User: The target is a bacterial putative intracellular protease/amidase: MIVTSKILIIVTNSDLFEKVGYRTGLWLSELVEFWDIAEEAGYKMDIASPSGGKTPLDPESLLITEMGDAIGLRGSLSRRYEDKGFMSRLDNTLKVSDADPAGYDAIYMTGGHGVMFDFPKSASLAELTAGFYEAGKIVSAACHGPCGLLEVKLSDGTYLINGKQITGFSWKEEKLANRDEAVPFNLEEELQKRGGRYSKAMMPFGSHVVEDGLLITAQNPKSTKNLGQAVIKKLKELKEIDSLPKEMFL

My starting design is a 66-residue minibinder: GTEEKLKETKKLMKKLWLGEATKEEKKRIIELAIQLNEIDEENPSDDPDMFLAVALFNIAYDAANN

This is the structural model for those sequences.
């Protein structure tokens, strides 16, 4: 009867900062760290992107993988990157327009600067995300991934994030990363414009995860493990509620 | 010194972002990140460029430990 529950992971198709020619793409650790936590908890995962097909990797994210090797540490990020079976999933991502919330218990939007150039422009991603939320399913995002929430409207015409506690890659972090003049918009400011109650860690690049009901967001790559743990914890809580007799809610 | 390492790191990171960094330049970025992190551990700095270099090292360290 019950089979493996599934999580839908969204990744970028974009590899370029159009104004300055910088290379970009998926921030690999945000996929791998989430994947490992969800897999350990028994979830299967599909990976989708706005256009489907290939997902480029951010070159700075790849350098971080190589740096780990250079300091003599070989963890899950390094092992996954060397696993051709796992990495081949990024060559053949599903198209978000082909995905159905009914097949999944949660959606997770990864980051990397590439997402800023395609997530907010994807009407299909916005519709899919609203579908998850209105079906009572978890909506989550890390780093720049919250830009995929900017245009999400619910069936009543209101923004999903209006009045919600939320986080995402901060403007101070963007400046420190030397991308403030290259990005197409100020993510922190745009979240606030849609009515998001934005918060951030005291120190840039500190771990910060914000949960407001079904909406769970994380500020930066350092926050990904805590985000994955929060999503899995919420999934278990929702499963426990579903297993209670209905008369207990009356 | 430290300022020279930070200047070199910023220059090489820009080449990385443009897709123009060589294999040797990527190795040099990693070498600089390790050295800058060691310097900061011994004498923590308020310099925003040092803070970023150390944050990148810590992200790599955290990812590699899992």
């Amino acid at each position: 009867m019950i089979v493996t529950s599934k999580i839908l992971i969204i990744v970028t198709n974009s590899d370029l900062f159009e104004k300055v020619g910088y290379r970009t793409g998926l921030w690999l650790s945000e996929l791998v760290e989430f994947w490992d936590i969800a897999e350990e908890a028994g979830y299967k995962m599909d990976i989708a992107s706005p256009s489907g097909g290939k997902t480029p990797l951010d070159p700075e994210s790849l350098l971080i993988t190589e740096m780990g090797d250079a300091i003599g540490l070989r963890g899950s990020l390094s092992r996954r990157y060397e696993d051709k079976g796992f990495m081949s999933r990024l060559d053949n991502t599903l198209k978000v327009s082909d995905a159905d919330p009914a097949g999944y218990d949660a959606i997770y939007m990864t980051g990397g600067h590439g997402v800023m150039f395609d997530f907010p422009k994807s009407a299909s991603l916005a519709e899919l995300t609203a579908g998850f939320y209105e079906a009572g399913k978890i909506v989550s995002a890390a780093c720049h991934g919250p830009c995929g929430l900017l245009e999400v409207k619910l069936s009543d015409g209101t923004y999903l994030i209006n009045g919600k506690q939320i986080t995402g890659f901060s403007w101070k972090e963007e400046k420190l990363a030397n991308r403030d003049e290259a990005v197409p918009f100020n993510l922190e400011e745009e979240l606030q414009k849609r009515g998001g109650r934005y918060s951030k860690a005291m120190m840039p690049f500190g771990s910060h995860v914000v949960e407001d009901g079904l909406l769970i967001t994380a500020q930066n790559p350092k926050s990904t493990k805590n985000l994955g743990q929060a999503v899995i914890k919420k999934l278990k809580e929702l499963k426990e509620i579903d297993s209670l007799p209905k008369e207990m809610f009356l | 010194g430290t300022e020279e390492k930070l200047k070199e790191t910023k220059k090489l990171m820009k080449k990385l972002w443009l897709g123009e960094a060589t294999k040797e330049e990527k190795k040099r970025i990693i070498e600089l990140a390790i050295q800058l992190n060691e310097i900061d551990e011994e004498n923590p700095s308020d310099d925003p460029d040092m803070f970023l270099a150390v944050a990148l090292f810590n992200i790599a360290y955290d990812a590699a430990n899992n």

How does it sit on the target?

Expert: Three binder helices take part. On helix 1, W17 lies against target Y22, N178 and R179 and hydrogen-bonds to target E60. Helices 2 and 3 cover a hydrophobic stretch formed by target L63, I64, M67 and I71. Helix 3 also reaches target L176 and F205, and its D62 forms a salt bridge with target K222. All structures and outcomes here are computed predictions, untested by experiment.

User: Is binding lost with the binder mutation I30→Y?

Expert: Yes, predicted binding declines. On helix 2, isoleucine touches target L63, E66 and M67. Tyrosine keeps only M67 of these and reaches target I71, while binder A33, F57 and A64 lose contacts. The ring may be too bulky here. The start remains the current lead.

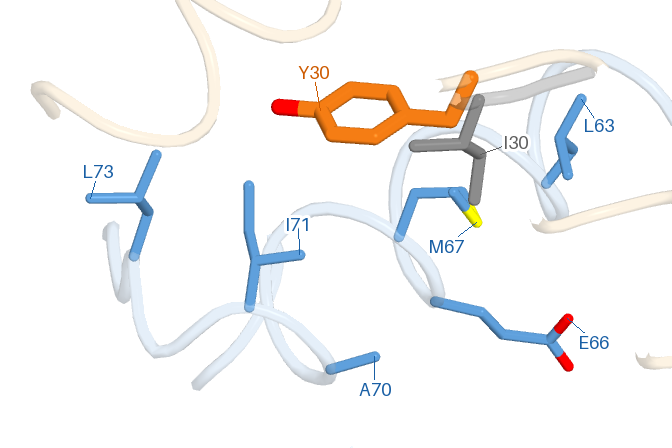
I30→Y near target L63, E66, M67 and I71, with the old side chain gray, the new one orange and target residues blue. Only one of the repeated predictions is pictured each time, with dashes for its possible hydrogen bonds; the text counts only contacts that most of the models share.

User: Real talk, is P48→M bad news for binding?

Expert: Yes, modelled binding suffers. This helix 3 proline has no stable target contact. Methionine reaches target L73, but the binder shifts, and its W17, L52 and F57 part from target N178, L176 and I71, respectively. The new contact seems not to repay that disturbance, so proline stays.

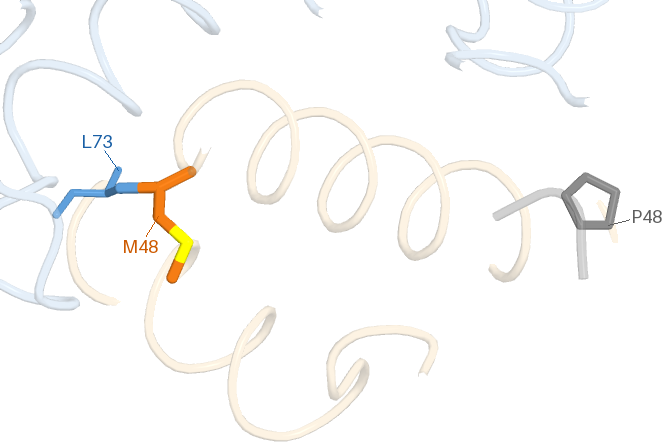
P48→M near target L73, with the old binder laid onto the new pose.

User: Does the L52→F variant hold onto the target as well as before?

Expert: Yes, and it is predicted to hold better. On helix 3, leucine touches target L176 and F205, whereas phenylalanine rests against target A177. An aromatic ring may fill this space better, though the contacts alone don't explain the gain. This variant becomes the current lead.

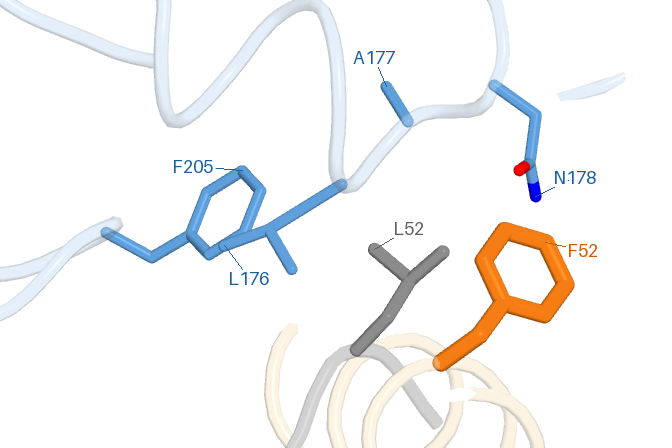
L52→F among target L176, A177, N178 and F205.

User: Compare W17→T/I30→F/N66→H with the current lead: which binds more tightly?

Expert: The current lead, by a wide predicted margin. Threonine keeps several of tryptophan's neighbours but loses target N178 and the hydrogen bond to target E60. Phenylalanine adds target A70, and the terminal histidine touches target E33 and K225, with backbone hydrogen bonding to target S76. Losing the broad indole ring could be costly, but its share can't be separated. None is kept.

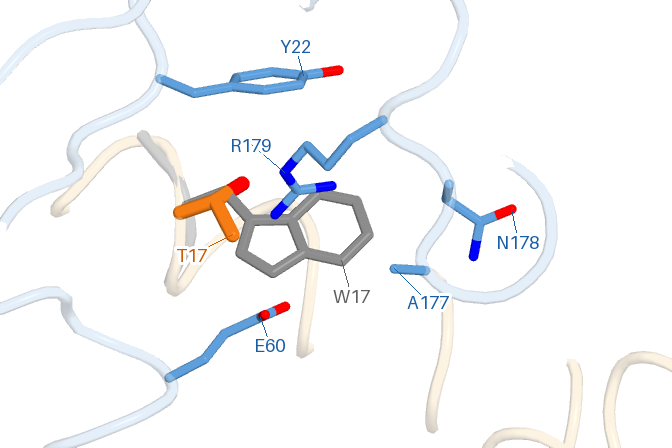
W17→T beside target Y22, E60, N178 and R179.

User: Characterise the effect of L16→E/A63→W/A64→V on binding.

Expert: Very unfavourable: computed binding falls sharply. Leucine on helix 1 nestles against target P59, E60 and L63, which glutamate only grazes. On helix 3, tryptophan spreads over target residues including W27, I64 and L77 and hydrogen-bonds to target S29, while valine adds target G68. A negative charge beside target E60, or crowding on helix 3, may outweigh these additions. The variant is dropped.

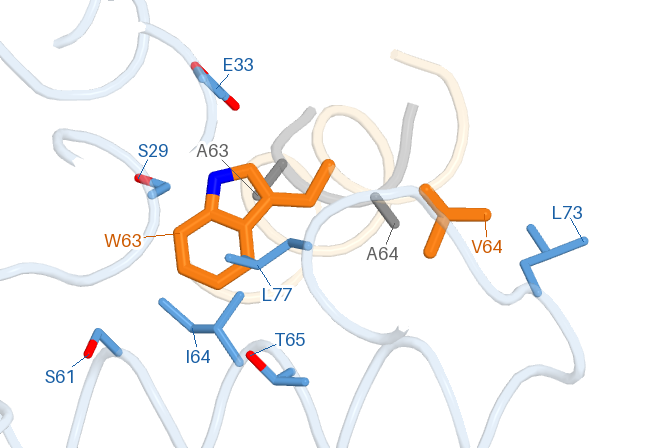
A63→W/A64→V near target S29, I64, L73 and L77.

User: Give me a call on F52→Y: keep, cut, or indifferent?

Expert: Keep; predicted binding improves greatly. Tyrosine retains target A177, adds target L176 and F205, and hydrogen-bonds to target E60. Binder D62 also gains a backbone hydrogen bond with target K225. The added hydroxyl plausibly anchors the ring by pairing with the carboxylate. This is now the current lead.

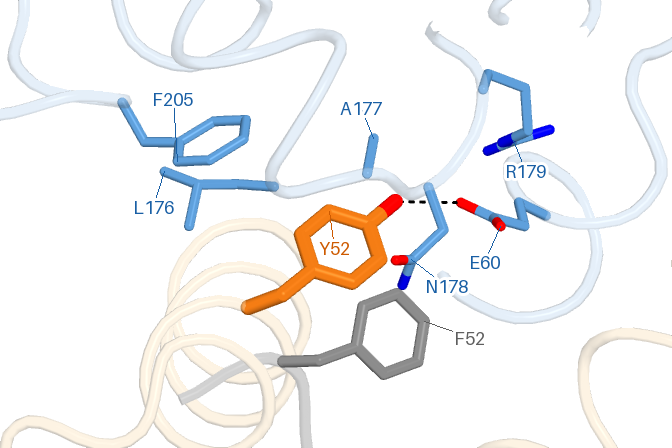
F52→Y among target E60, L176, A177 and F205.

User: Is binding lost with K26→R?

Expert: No, it's predicted to be preserved. The helix 2 lysine only brushes target L63 and E66, while arginine forms a salt bridge with that glutamate. Competition from water may leave the pairing little net value. The current lead keeps lysine.

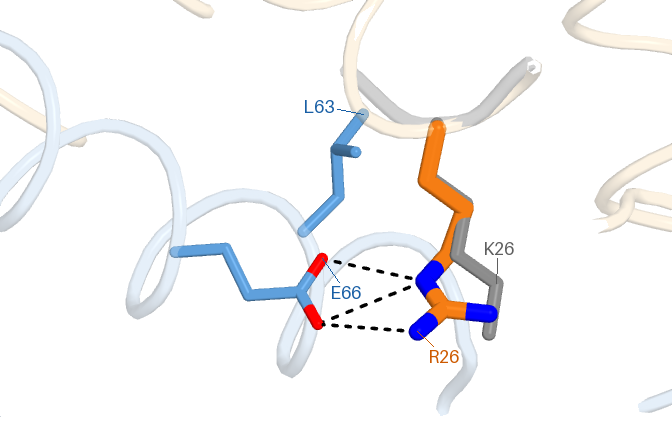
K26→R beside target L63 and E66.

User: Is D62→L bad news for binding?

Expert: Yes, expected binding suffers badly. Leucine still touches target K222 but gives up the salt bridge and the backbone hydrogen bond with target K225. Binder W17 also loses its packing against target E60. Those lysines probably favour an acidic partner, so aspartate stays.

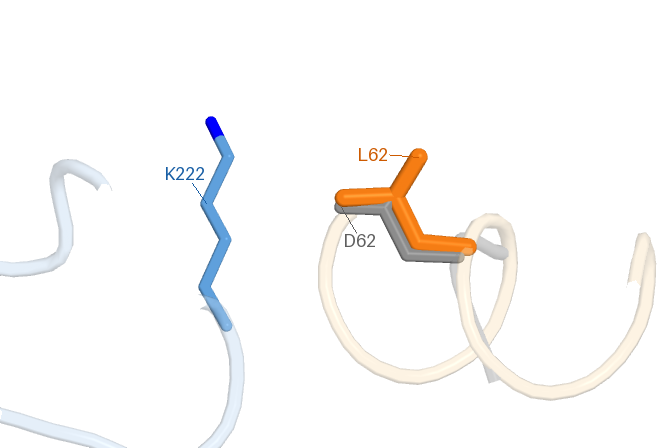
D62→L beside target K222.

User: Does A55→G/D62→E/A63→L hold on as well as the current lead?

Expert: No, it is modelled to hold less well. Along helix 3, glycine loses alanine's contact with target F205. Glutamate keeps the salt bridge to target K222 but not the backbone bond to target K225, and leucine adds target S29 and E33. Binder F51 also loses target M203 and P204. Glycine may loosen the helix, but any of these mutations could contribute, and none carries forward.

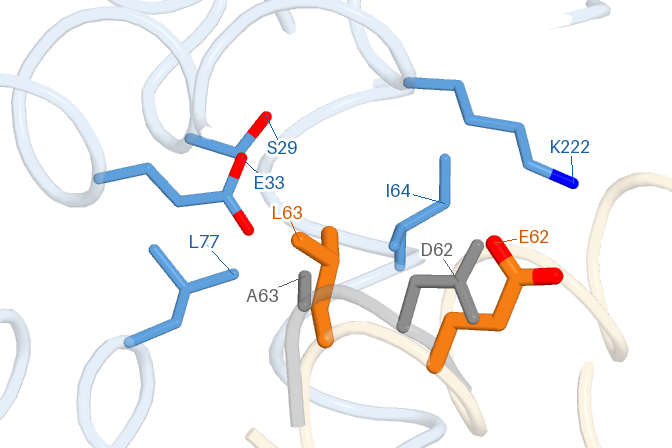
D62→E/A63→L near target S29, E33, L77 and K222.

User: Which binds more tightly, I59→L or the current lead?

Expert: Neither; the predictions look equivalent. Both side chains reach from helix 3 to target I64 and P221, and leucine also meets target K222. Similar size and hydrophobicity seem to suffice. Isoleucine stays.

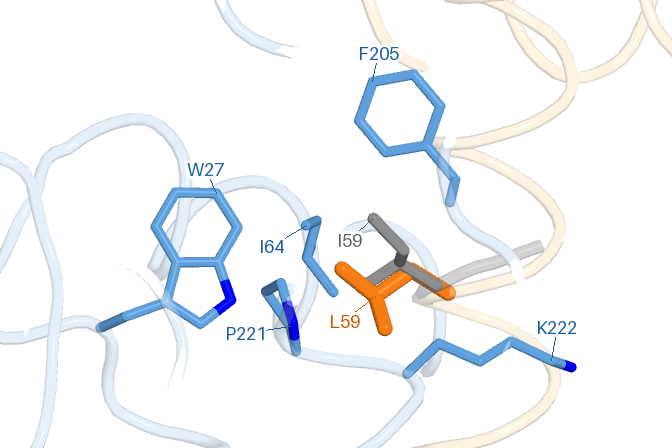
I59→L among target I64, P221 and K222.

User: How would you characterise A63→T?

Expert: Unfavourable: predicted binding weakens. Alanine touches target L77, whereas threonine meets target S29 instead, and binder W17 loses its packing against target E60. A polar, beta-branched residue may suit this helical site poorly, so alanine is retained.

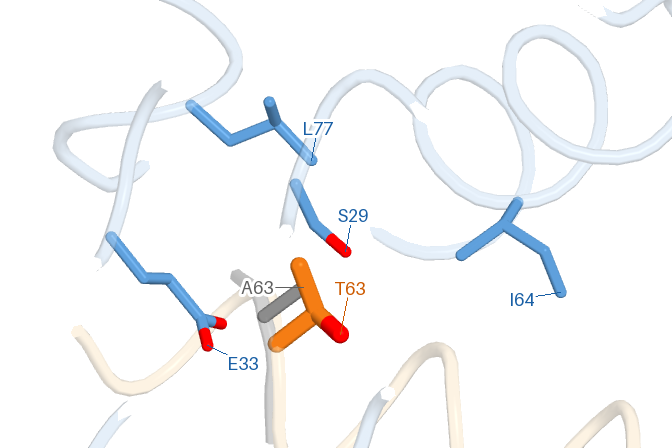
A63→T near target S29, E33, I64 and L77.

User: Keep, cut, or indifferent on L16→I/Y61→F/N65→H?

Expert: Cut; computed binding worsens. Isoleucine keeps leucine's partners. On helix 3, phenylalanine holds target L73 but loses target I71, while histidine in the binder's tail skims target L73, where asparagine has no lasting contact. Binder A64 also loses target G68. Thinner packing here may matter, though no single mutation can be blamed.

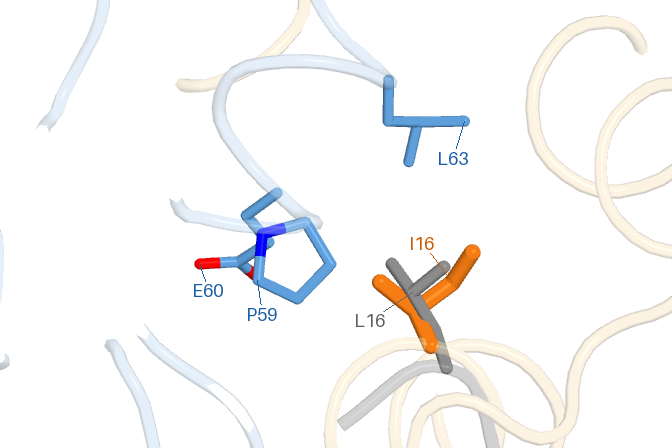
L16→I against target P59, E60 and L63.

User: Is binding lost with I30→M/D49→H/N65→Y?

Expert: Yes, predicted binding declines steeply. Methionine keeps isoleucine's partners, histidine on helix 3 loses aspartate's faint contact with target N178, and tyrosine gains target L73. Elsewhere, binder F57 leaves target M67, and binder D62 loses its backbone bond with target K225. These changes don't clearly account for so large a drop. The current lead stands.

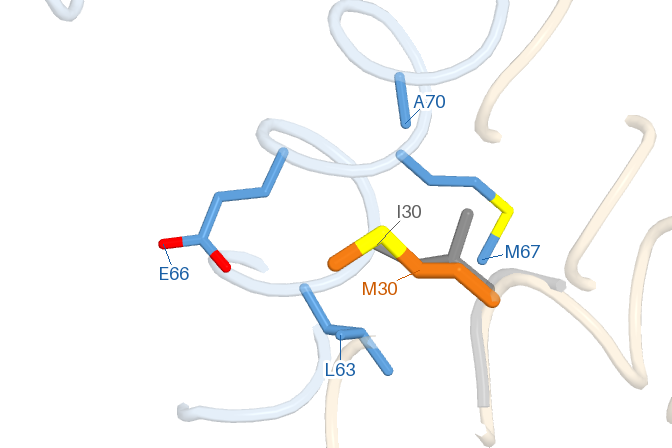
I30→M beside target L63, E66, M67 and A70.

User: Real talk, is M13→L/F51→I/N58→S bad news?

Expert: No, good news: modelled binding rises. On helix 1, leucine keeps target E60 but loses target L63. On helix 3, isoleucine keeps target L176 while giving up target M203, P204 and F205. Serine hydrogen-bonds to target K222, where asparagine has no steady partner, and binder I59 and D62 also settle against that lysine. This may offset the lost packing, but the credit belongs to the set, which becomes the current lead.

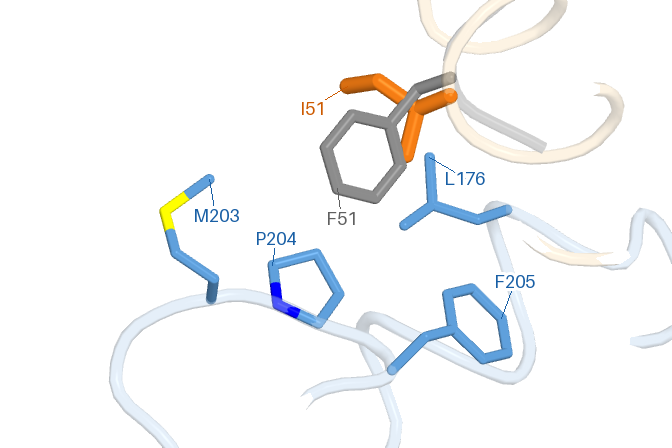
F51→I near target L176, M203, P204 and F205.

User: Does the Y52→L variant still hold on as well?

Expert: No, its predicted hold is weaker. Leucine keeps only target A177, losing the hydrogen bonds to target E60 and R179 and the contacts with target L176 and F205. That fits a site that rewards both a ring and a polar tip. Tyrosine stays.

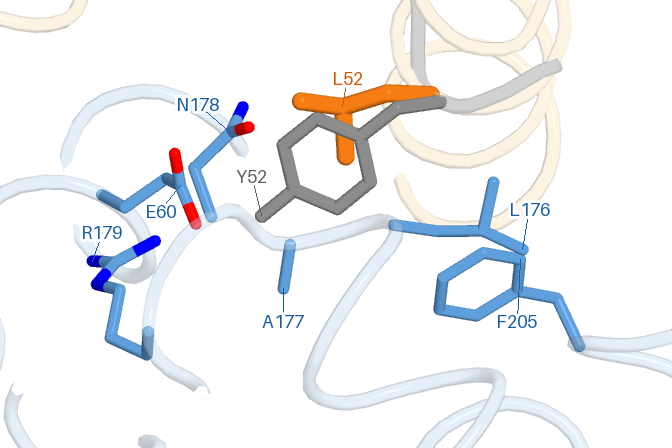
Y52→L among target E60, L176, A177, R179 and F205.

User: Compare Y61→H with the current lead: which binds more tightly?

Expert: Neither; computed binding is about the same. Histidine lies against target I71 and L73 as tyrosine does, suggesting that either ring can cover this patch. Binder K14 loses target Y22 at no evident cost. The current lead is unchanged.

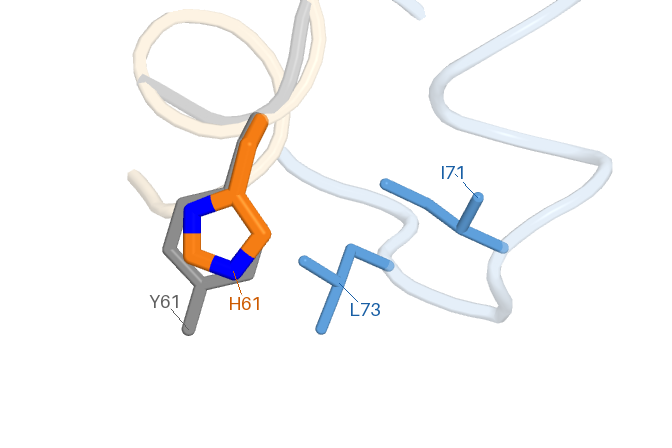
Y61→H against target I71 and L73.

User: Which design ranks best overall?

Expert: The one carrying M13→L/F51→I/L52→Y/N58→S, which is predicted to bind far better than the start and has a confidently modelled interface. Its sequence is: GTEEKLKETKKLLKKLWLGEATKEEKKRIIELAIQLNEIDEENPSDDPDMIYAVALFSIAYDAANN

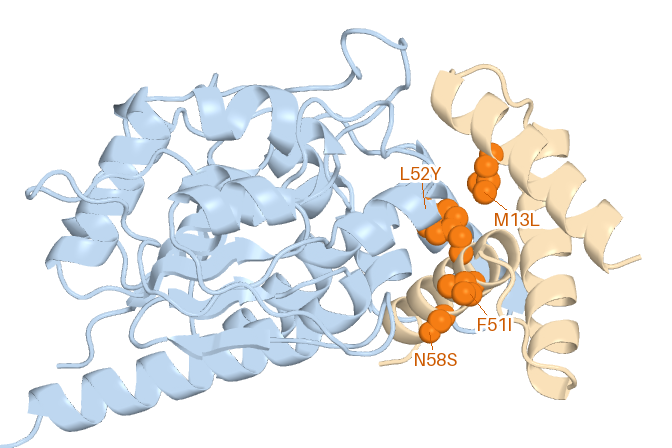
The whole final complex, with the target pale blue, the binder pale orange and side chains that differ from the start as orange spheres.

User: What does this target want from a binder?

Expert: The predictions favour hydrophobic packing backed by well-placed polar groups. The clearest preferences are tyrosine at binder position 52, hydrogen-bonding to target E60 and R179, and aspartate at 62, pairing with target K222. Binder S58 reaches that lysine too, though it is supported only together with L13 and I51.

For packing, they favour isoleucine at binder position 30 and alanine at 63, while 59 accepts isoleucine or leucine and 61 accepts tyrosine or histidine. Binder L16, W17 and A55 look worth keeping, though that evidence comes from combined mutations.

They argue against tyrosine at binder position 30, methionine at 48, threonine at 63 and leucine in place of the charge at 62. An added contact alone is a poor guide to better predicted binding.